A phenylalanine sits amid leucines, a valine and a methionine on the helices of the exodeoxyribonuclease 7 small subunit from Bacillota. Its aromatic ring is the landmark of the site explored here with a 68-residue minibinder.

The target sequence: MTDATTKQKRTFEETLSRLEEVLAKLERTDCPLEEALELFGEGMELVKDSRIKLADVENKIAILLKESGQIAPFEAEEDR

The starting binder: SPMSPEEYLRRLMERMARHVFEIIEERPGRAGRIAERLLDRVRDPDADIDEIIELVEELFEEVRREAA

In silico complex, binder last:
């Protein structure tokens, strides 16, 4: 059983959902300043977590593209 | 067409920073200057998010200090 992959996907989507909840609370007209700053801090931690996950995915994709590029593109036209 | 996840996150960051700035802009002093720096850094695509988090914490401490 591979909870890691499922957990990773759920965590990212869950993080975005929490971020949207944070924003909705922050946009309330009666949000006091101290609460707004607490919500902002929580939101920025969620953004940081999300960006780390996105960067990890981008790095893995870049590695795969390098390996593909070495194998596929070279015009397999063996020059001399 | 739907936004990429990275672009969506950038929009949310800017919305949060703008709302905090709008709340604070009527306050003179150091909290307002920190909020201005925060908004400027959020708009910079090369900005380090750890720096942005530190500015949020600095702003939070300043606002709490003024309320005490």
């Amino acid at each position: 059983m591979t909870d890691a992959t499922t957990k990773q996907k759920r965590t990212f989507e869950e993080t975005l959902s929490r971020l949207e909840e944070v924003l909705a609370k922050l946009e309330r007209t009666d949000c006091p300043l101290e609460e707004a700053l607490e919500l902002f801090g929580e939101g920025m931690e969620l953004v940081k977590d999300s960006r780390i996950k996105l960067a990890d995915v981008e790095n893995k994709i870049a590695i795969l593209l390098k390996e593909s590029g070495q194998i596929a593109p070279f015009e397999a036209e063996e020059d001399r | 067409s739907p936004m990429s996840p990275e672009e969506y996150l950038r929009r949310l960051m800017e919305r949060m920073a703008r709302h905090v700035f709008e709340i604070i802009e009527e306050r003179p002093g150091r909290a307002g200057r920190i909020a201005e720096r925060l908004l400027d850094r959020v708009r910079d695509p090369d900005a380090d998010i750890d720096e942005i988090i530190e500015l949020v914490e600095e702003l939070f401490e300043e606002v709490r200090r003024e309320a005490a």

All structures and effects on binding are computed by a model, not measured. Each mutant is built from, and compared with, the best design so far, called the working design. Residues belong to the binder unless marked as the target's.

Problem: The starting binder has no reliable docked position, so L12 in its first helix has no contacts to go by. What does L12->V do?

Solution: The mutant is predicted to bind far better and becomes the working design. V12 nestles against target L19 and L23. The shorter side chain probably lets the helix settle closer to these leucines.

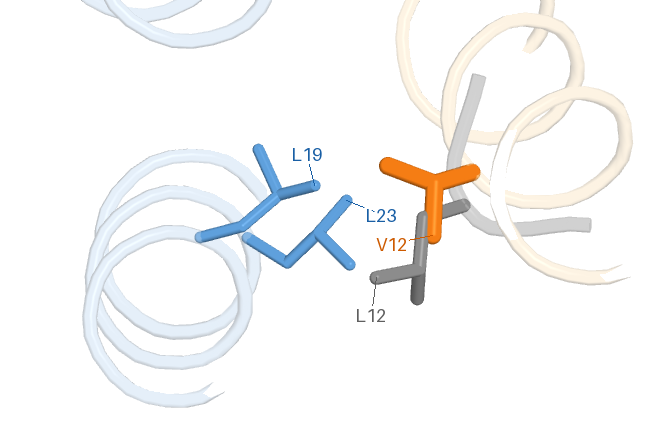
L12->V beside target L19 and L23, with the old side chain gray, the new one orange and target residues blue. The close-ups each come from a single predicted structure, whose polar contacts are dashed; the text follows the consensus of the predictions, so the two can differ.

Problem: In helix 2, L38 touches target F40, while in helix 3, F60 lies against target E34, L37 and E38. What follows from L38->I with F60->K?

Solution: The modelled interaction gets stronger, and both substitutions are kept. I38 still meets target F40, and K60 keeps target L37 while forming a salt bridge with target E38. Lysine plausibly suits this acidic edge better than phenylalanine, though the two substitutions are not tested apart.

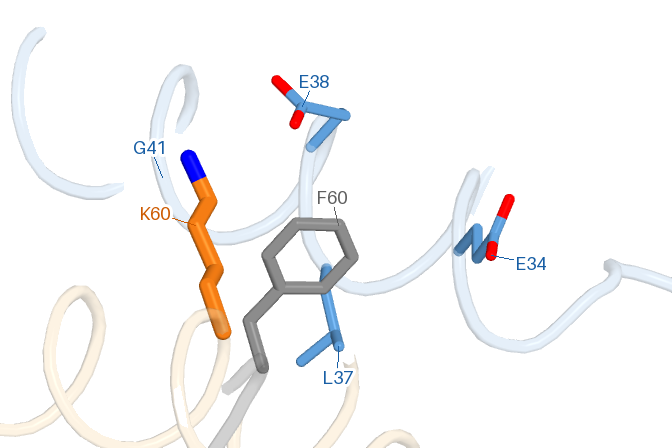
F60->K near target E34, L37 and E38.

Problem: H19 rests on target L26 and E27 and hydrogen-bonds to that leucine's backbone. How does H19->V fare?

Solution: Predicted binding is about the same, so the working design stands. V19 touches only target L26, suggesting that the hydrogen bond is dispensable.

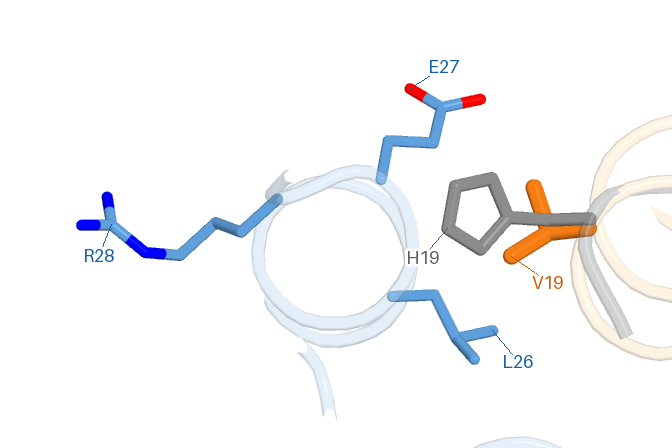
H19->V near target L26, E27 and R28.

Problem: L9 in helix 1 leans on target V47 and S50. What is the effect of L9->V?

Solution: This mutant is predicted to bind worse and is dropped. V9 keeps target V47 but not S50, and farther along the helix, V12 and M16 lose contacts too. Leucine's reach may help seat the whole helix.

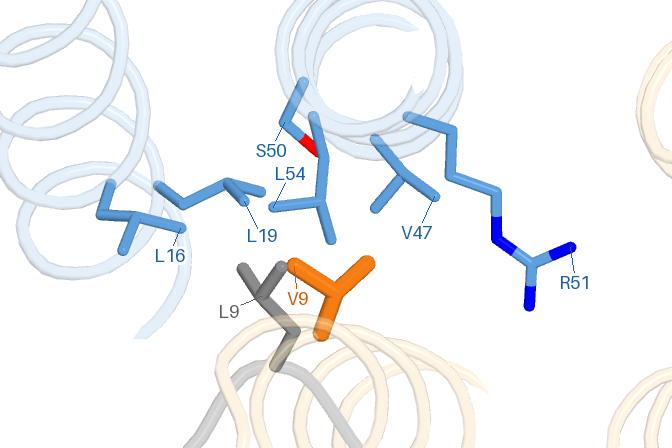
L9->V near target V47, S50 and R51.

Problem: E6 grazes target L54, I53 lies on target M44 and K48, and V56 meets target F40. What happens with E6->F, I53->A and V56->L?

Solution: The modelled interaction holds roughly steady, and nothing is kept. F6 spreads over target R51, L54 and E58, A53 only brushes target M44, and L56 stays on target F40. A gain in helix 1 may offset a loss in helix 3.

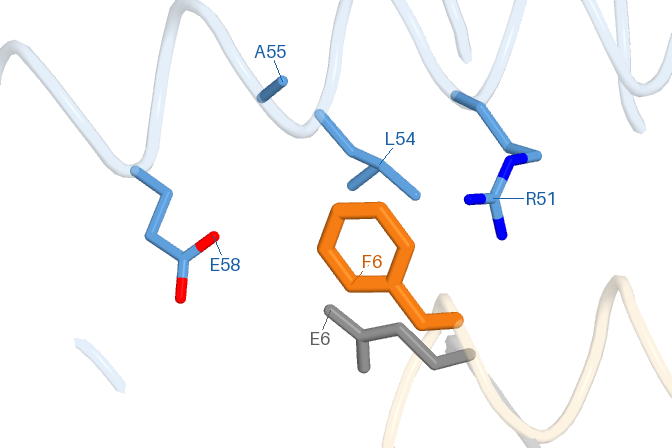
E6->F near target R51, L54 and E58.

Problem: L9 touches target V47 and S50, M16 sits among target L23, L26, F40, G43 and M44, and E36 has no lasting contact. What comes of L9->K, M16->L and E36->R?

Solution: Predicted binding is far worse, and the mutant is discarded. K9 brings a positive charge close to target R51, L16 misses target L26 and M44, and R36 remains unengaged. Repulsion and a less complete fit could both contribute.

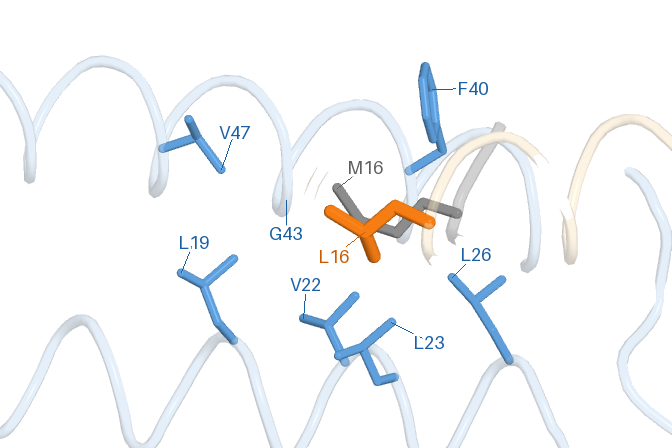
M16->L among target L23, L26, F40 and G43.

Problem: Y8 skims target L16 and E20, M16 fills the patch between target L23 and F40, and V56 touches the same phenylalanine. What about Y8->V, M16->L and V56->Q?

Solution: The modelled interaction gets much weaker, leaving the working design in place. V8 makes no stable contact, and L16 again misses target L26. Q56 hydrogen-bonds to the backbone of target L37 but puts a polar amide against target F40. Both M16->L mutants fare badly, which casts suspicion on that substitution without isolating it.

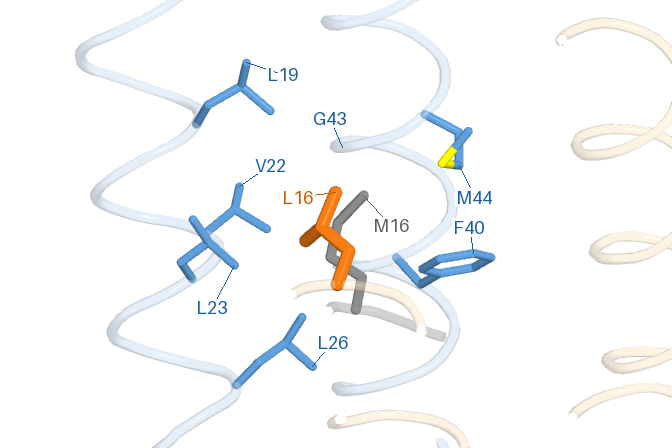
M16->L among target L23, L26, F40 and M44.

Problem: A17 sits against target F40, and D50 in helix 3 forms a salt bridge with target K48. Where do A17->V and D50->K lead?

Solution: The pair is predicted to bind far worse and is set aside. V17 still touches target F40, but K50 has no steady partner. The lost charge pairing, crowding by valine, or both may be responsible.

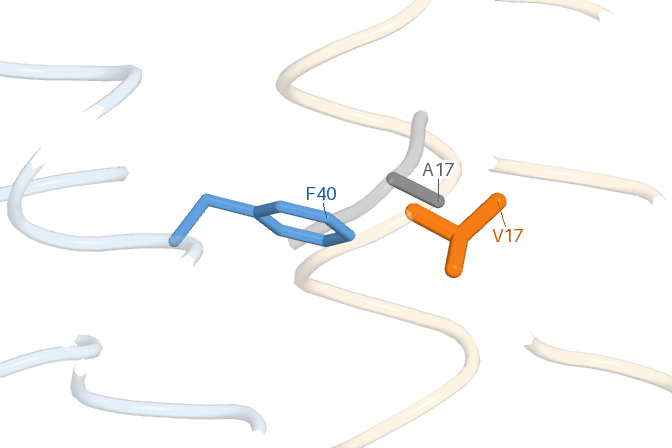
A17->V beside target F40.

Problem: Along helix 1, V12 touches target L19 and L23, M16 spans the patch around target L26 and F40, and H19 meets target L26 and E27. What do V12->L, M16->I and H19->V do together?

Solution: They make the modelled interaction far weaker, and none is kept. The binder shifts, with L12 taking over much of the methionine's patch, I16 retaining only target F40, and V19 grazing target L33, A36 and L37. Since H19->V alone is neutral, positions 12 and 16 are the likelier causes.

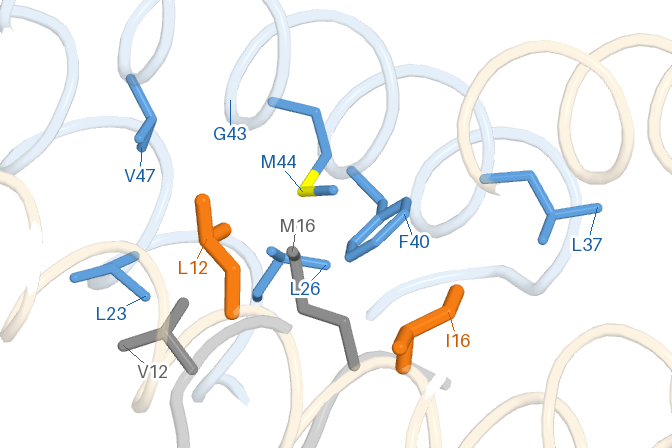
V12->L and M16->I near target L23, F40 and M44, with the old binder laid onto the new pose.

Problem: D40 in helix 2 has no regular contact with the target. How does D40->E turn out?

Solution: Predicted binding hardly moves, and D40 stays. E40 finds no partner either, as one might expect of so conservative a swap. M16 loses touch with target M44, apparently at little cost.

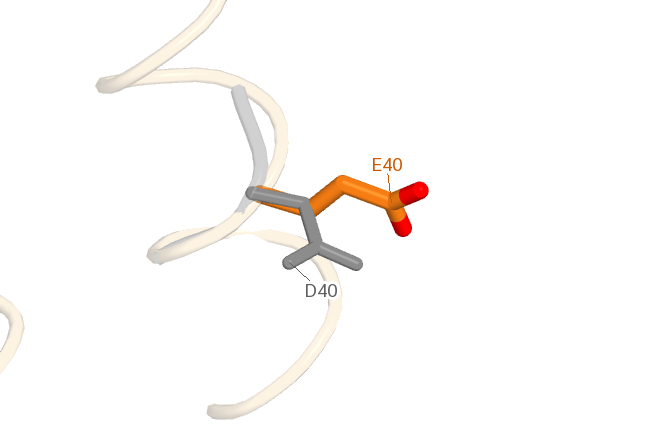
D40->E, with no target residue close enough to draw.

Problem: A17 touches target F40, H19 meets target L26 and E27, and G32 in helix 2 has no steady partner. What results from A17->R, H19->I and G32->P?

Solution: The mutant is predicted to bind much worse and goes no further. R17 and I19 keep the same neighbours, minus the hydrogen bond, and P32 stays off the target. Elsewhere, M13 and I49 lose target V47, and I38 loses target F40. Bulky arginine may disturb the packing, or proline may distort its helix.

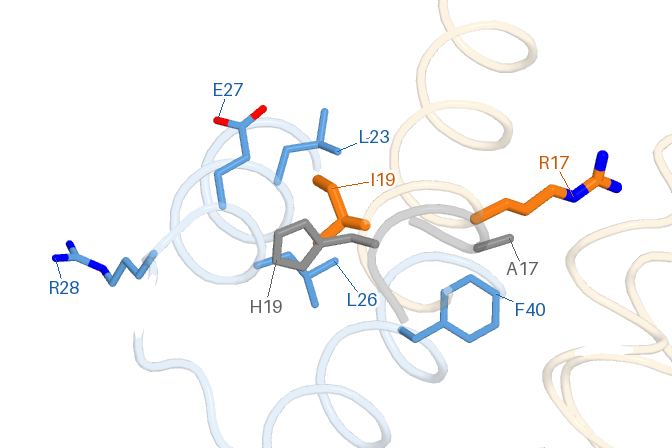
H19->I and A17->R near target L26, E27 and F40.

Problem: R15 in helix 1 lies along target L23 and forms a salt bridge with target E27. What does R15->A bring?

Solution: The modelled interaction weakens, so R15 stays. A15 still touches target L23, but the salt bridge is gone, as is the hydrogen bond from H19. The missing charge pair is the simplest explanation.

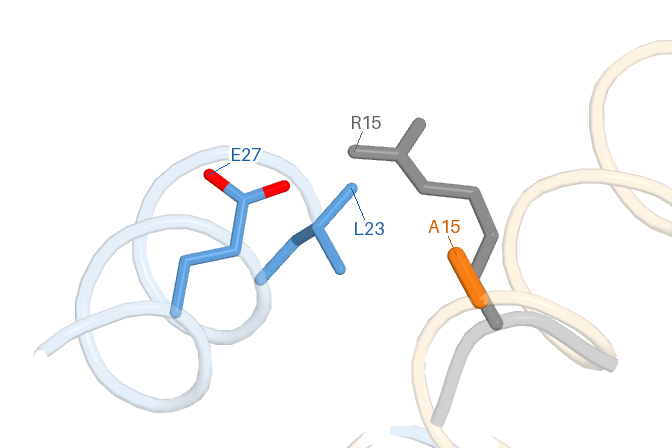
R15->A beside target L23 and E27.

Problem: M16 occupies the nonpolar patch by target F40, D50 pairs with target K48, and K60 touches target L37 and pairs with target E38. How do M16->K, D50->E and K60->A play out?

Solution: Predicted binding gets far worse, and all three are dropped. The model cannot place this mutant reliably, so there are no new contacts to read. Burying a charge at position 16 is a plausible cause, perhaps compounded by losing the K60 salt bridge.

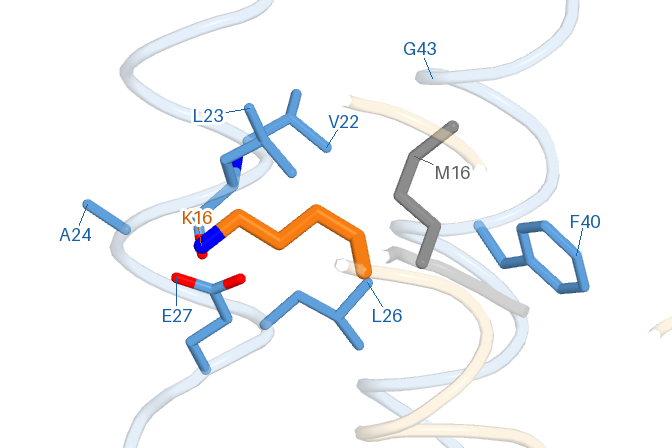
M16->K near target L23, L26 and F40, with the mutant laid onto the earlier design's pose.

Problem: Y8 brushes target L16 and E20, A17 abuts target F40, and I53 rests on target M44 and K48. What happens with Y8->H, A17->Y and I53->F?

Solution: This combination is predicted to bind far worse and is not kept. No trustworthy docking emerges, so contacts cannot explain it. The rings at 17 and 53 may be too large, and every mutant that enlarges A17 fares badly, though always alongside other substitutions.

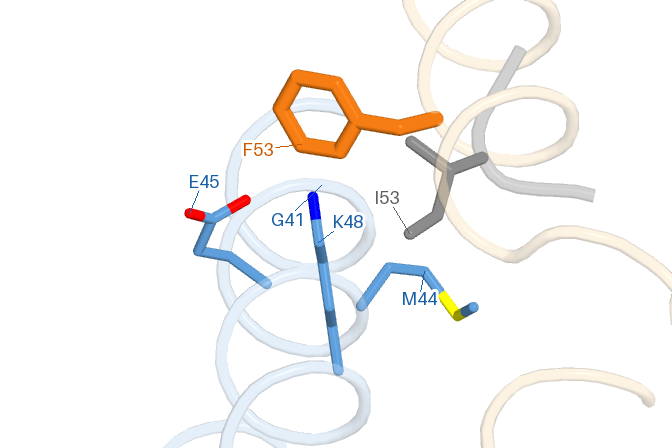
I53->F near target M44, E45 and K48.

Problem: Near the end of helix 1, I23 touches target L33. What does I23->K change?

Solution: The modelled interaction is about as strong as before, and I23 is retained. K23 contacts target C31, L33 and A36 and hydrogen-bonds to the cysteine's backbone. These gains may be balanced by the loss of the H19 hydrogen bond or by the cost of partly burying a charge.

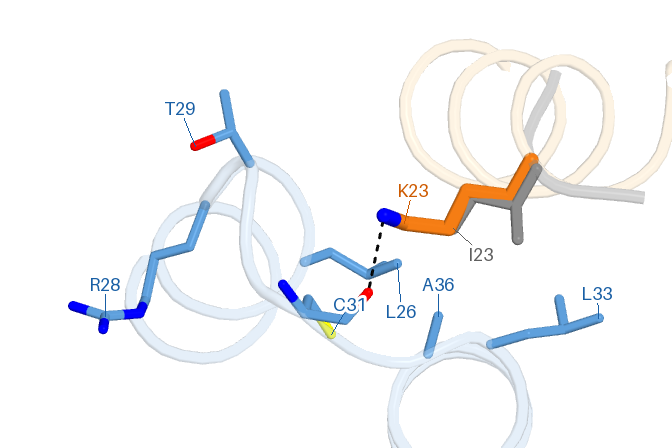
I23->K near target C31, L33 and A36.

Problem: Neither R10 in helix 1 nor E61 in helix 3 has a lasting contact, while H19 touches target L26 and E27 and makes its backbone hydrogen bond. What follows from R10->N, H19->S and E61->A?

Solution: The mutant is predicted to bind better and becomes the working design. N10 hydrogen-bonds to target R51, S19 touches target L26, and A61 remains unengaged. M16 also gains target L19, while L9 loses target V47. Replacing a positive charge with a neutral amide near an arginine plausibly helps, but the credit belongs to the set.

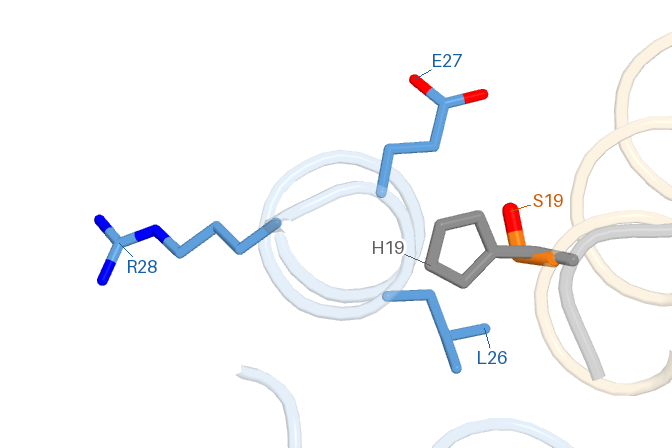
H19->S near target L26, E27 and R28.

Problem: Y8 now hydrogen-bonds to target E20, and V20 presses on target F40. What do Y8->N and V20->P do?

Solution: The modelled interaction becomes much weaker, and neither is kept. N8 has no steady partner, and P20 leaves target F40 to skim target L26 and A36. Proline probably disrupts helix 1, and the lost tyrosine hydrogen bond may add to the cost.

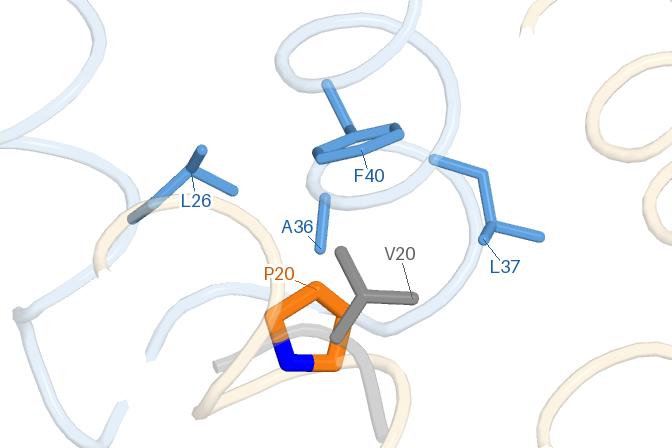
V20->P near target L26, A36 and F40.

The best design overall carries R10->N, L12->V, H19->S, L38->I, F60->K and E61->A. It is predicted to bind far better than the start, with a confidently modelled interface.

Its sequence: SPMSPEEYLNRVMERMARSVFEIIEERPGRAGRIAERILDRVRDPDADIDEIIELVEELKAEVRREAA

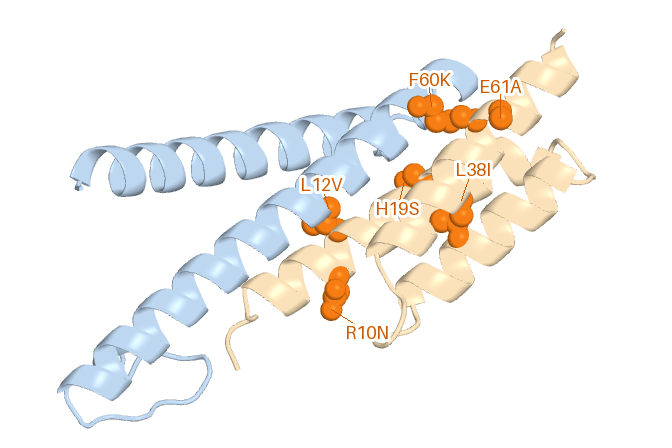
The final complex, with the target pale blue, the binder pale orange and side chains that differ from the start as orange spheres.

For this target, the predictions favor a close-fitting nonpolar face built mainly from helices 1 and 3. The clearest preferences are valine at 12, against target L19 and L23, and the longer leucine at 9, by target S50. Flexible M16 appears central, reaching target L19, L26, F40 and G43. Small A17 joins V20, I38 and V56 around target F40, while M13, I49, I52 and I53 cover target M44.

Around that core, the predictions favor complementary polar side chains: R15 for target E27, D50 for target K48, K60 and R64 for target E38, N10 for target R51, and Y8 for target E20. Of these, only R15 is tested alone. Positions 19, 23 and 40 tolerate some change. The predictions argue against shortening L9 or R15 and, on the less direct evidence of combined mutants, against branched or charged replacements for M16, bulk at 17, positive charges facing target K48 or R51, and proline within the helices.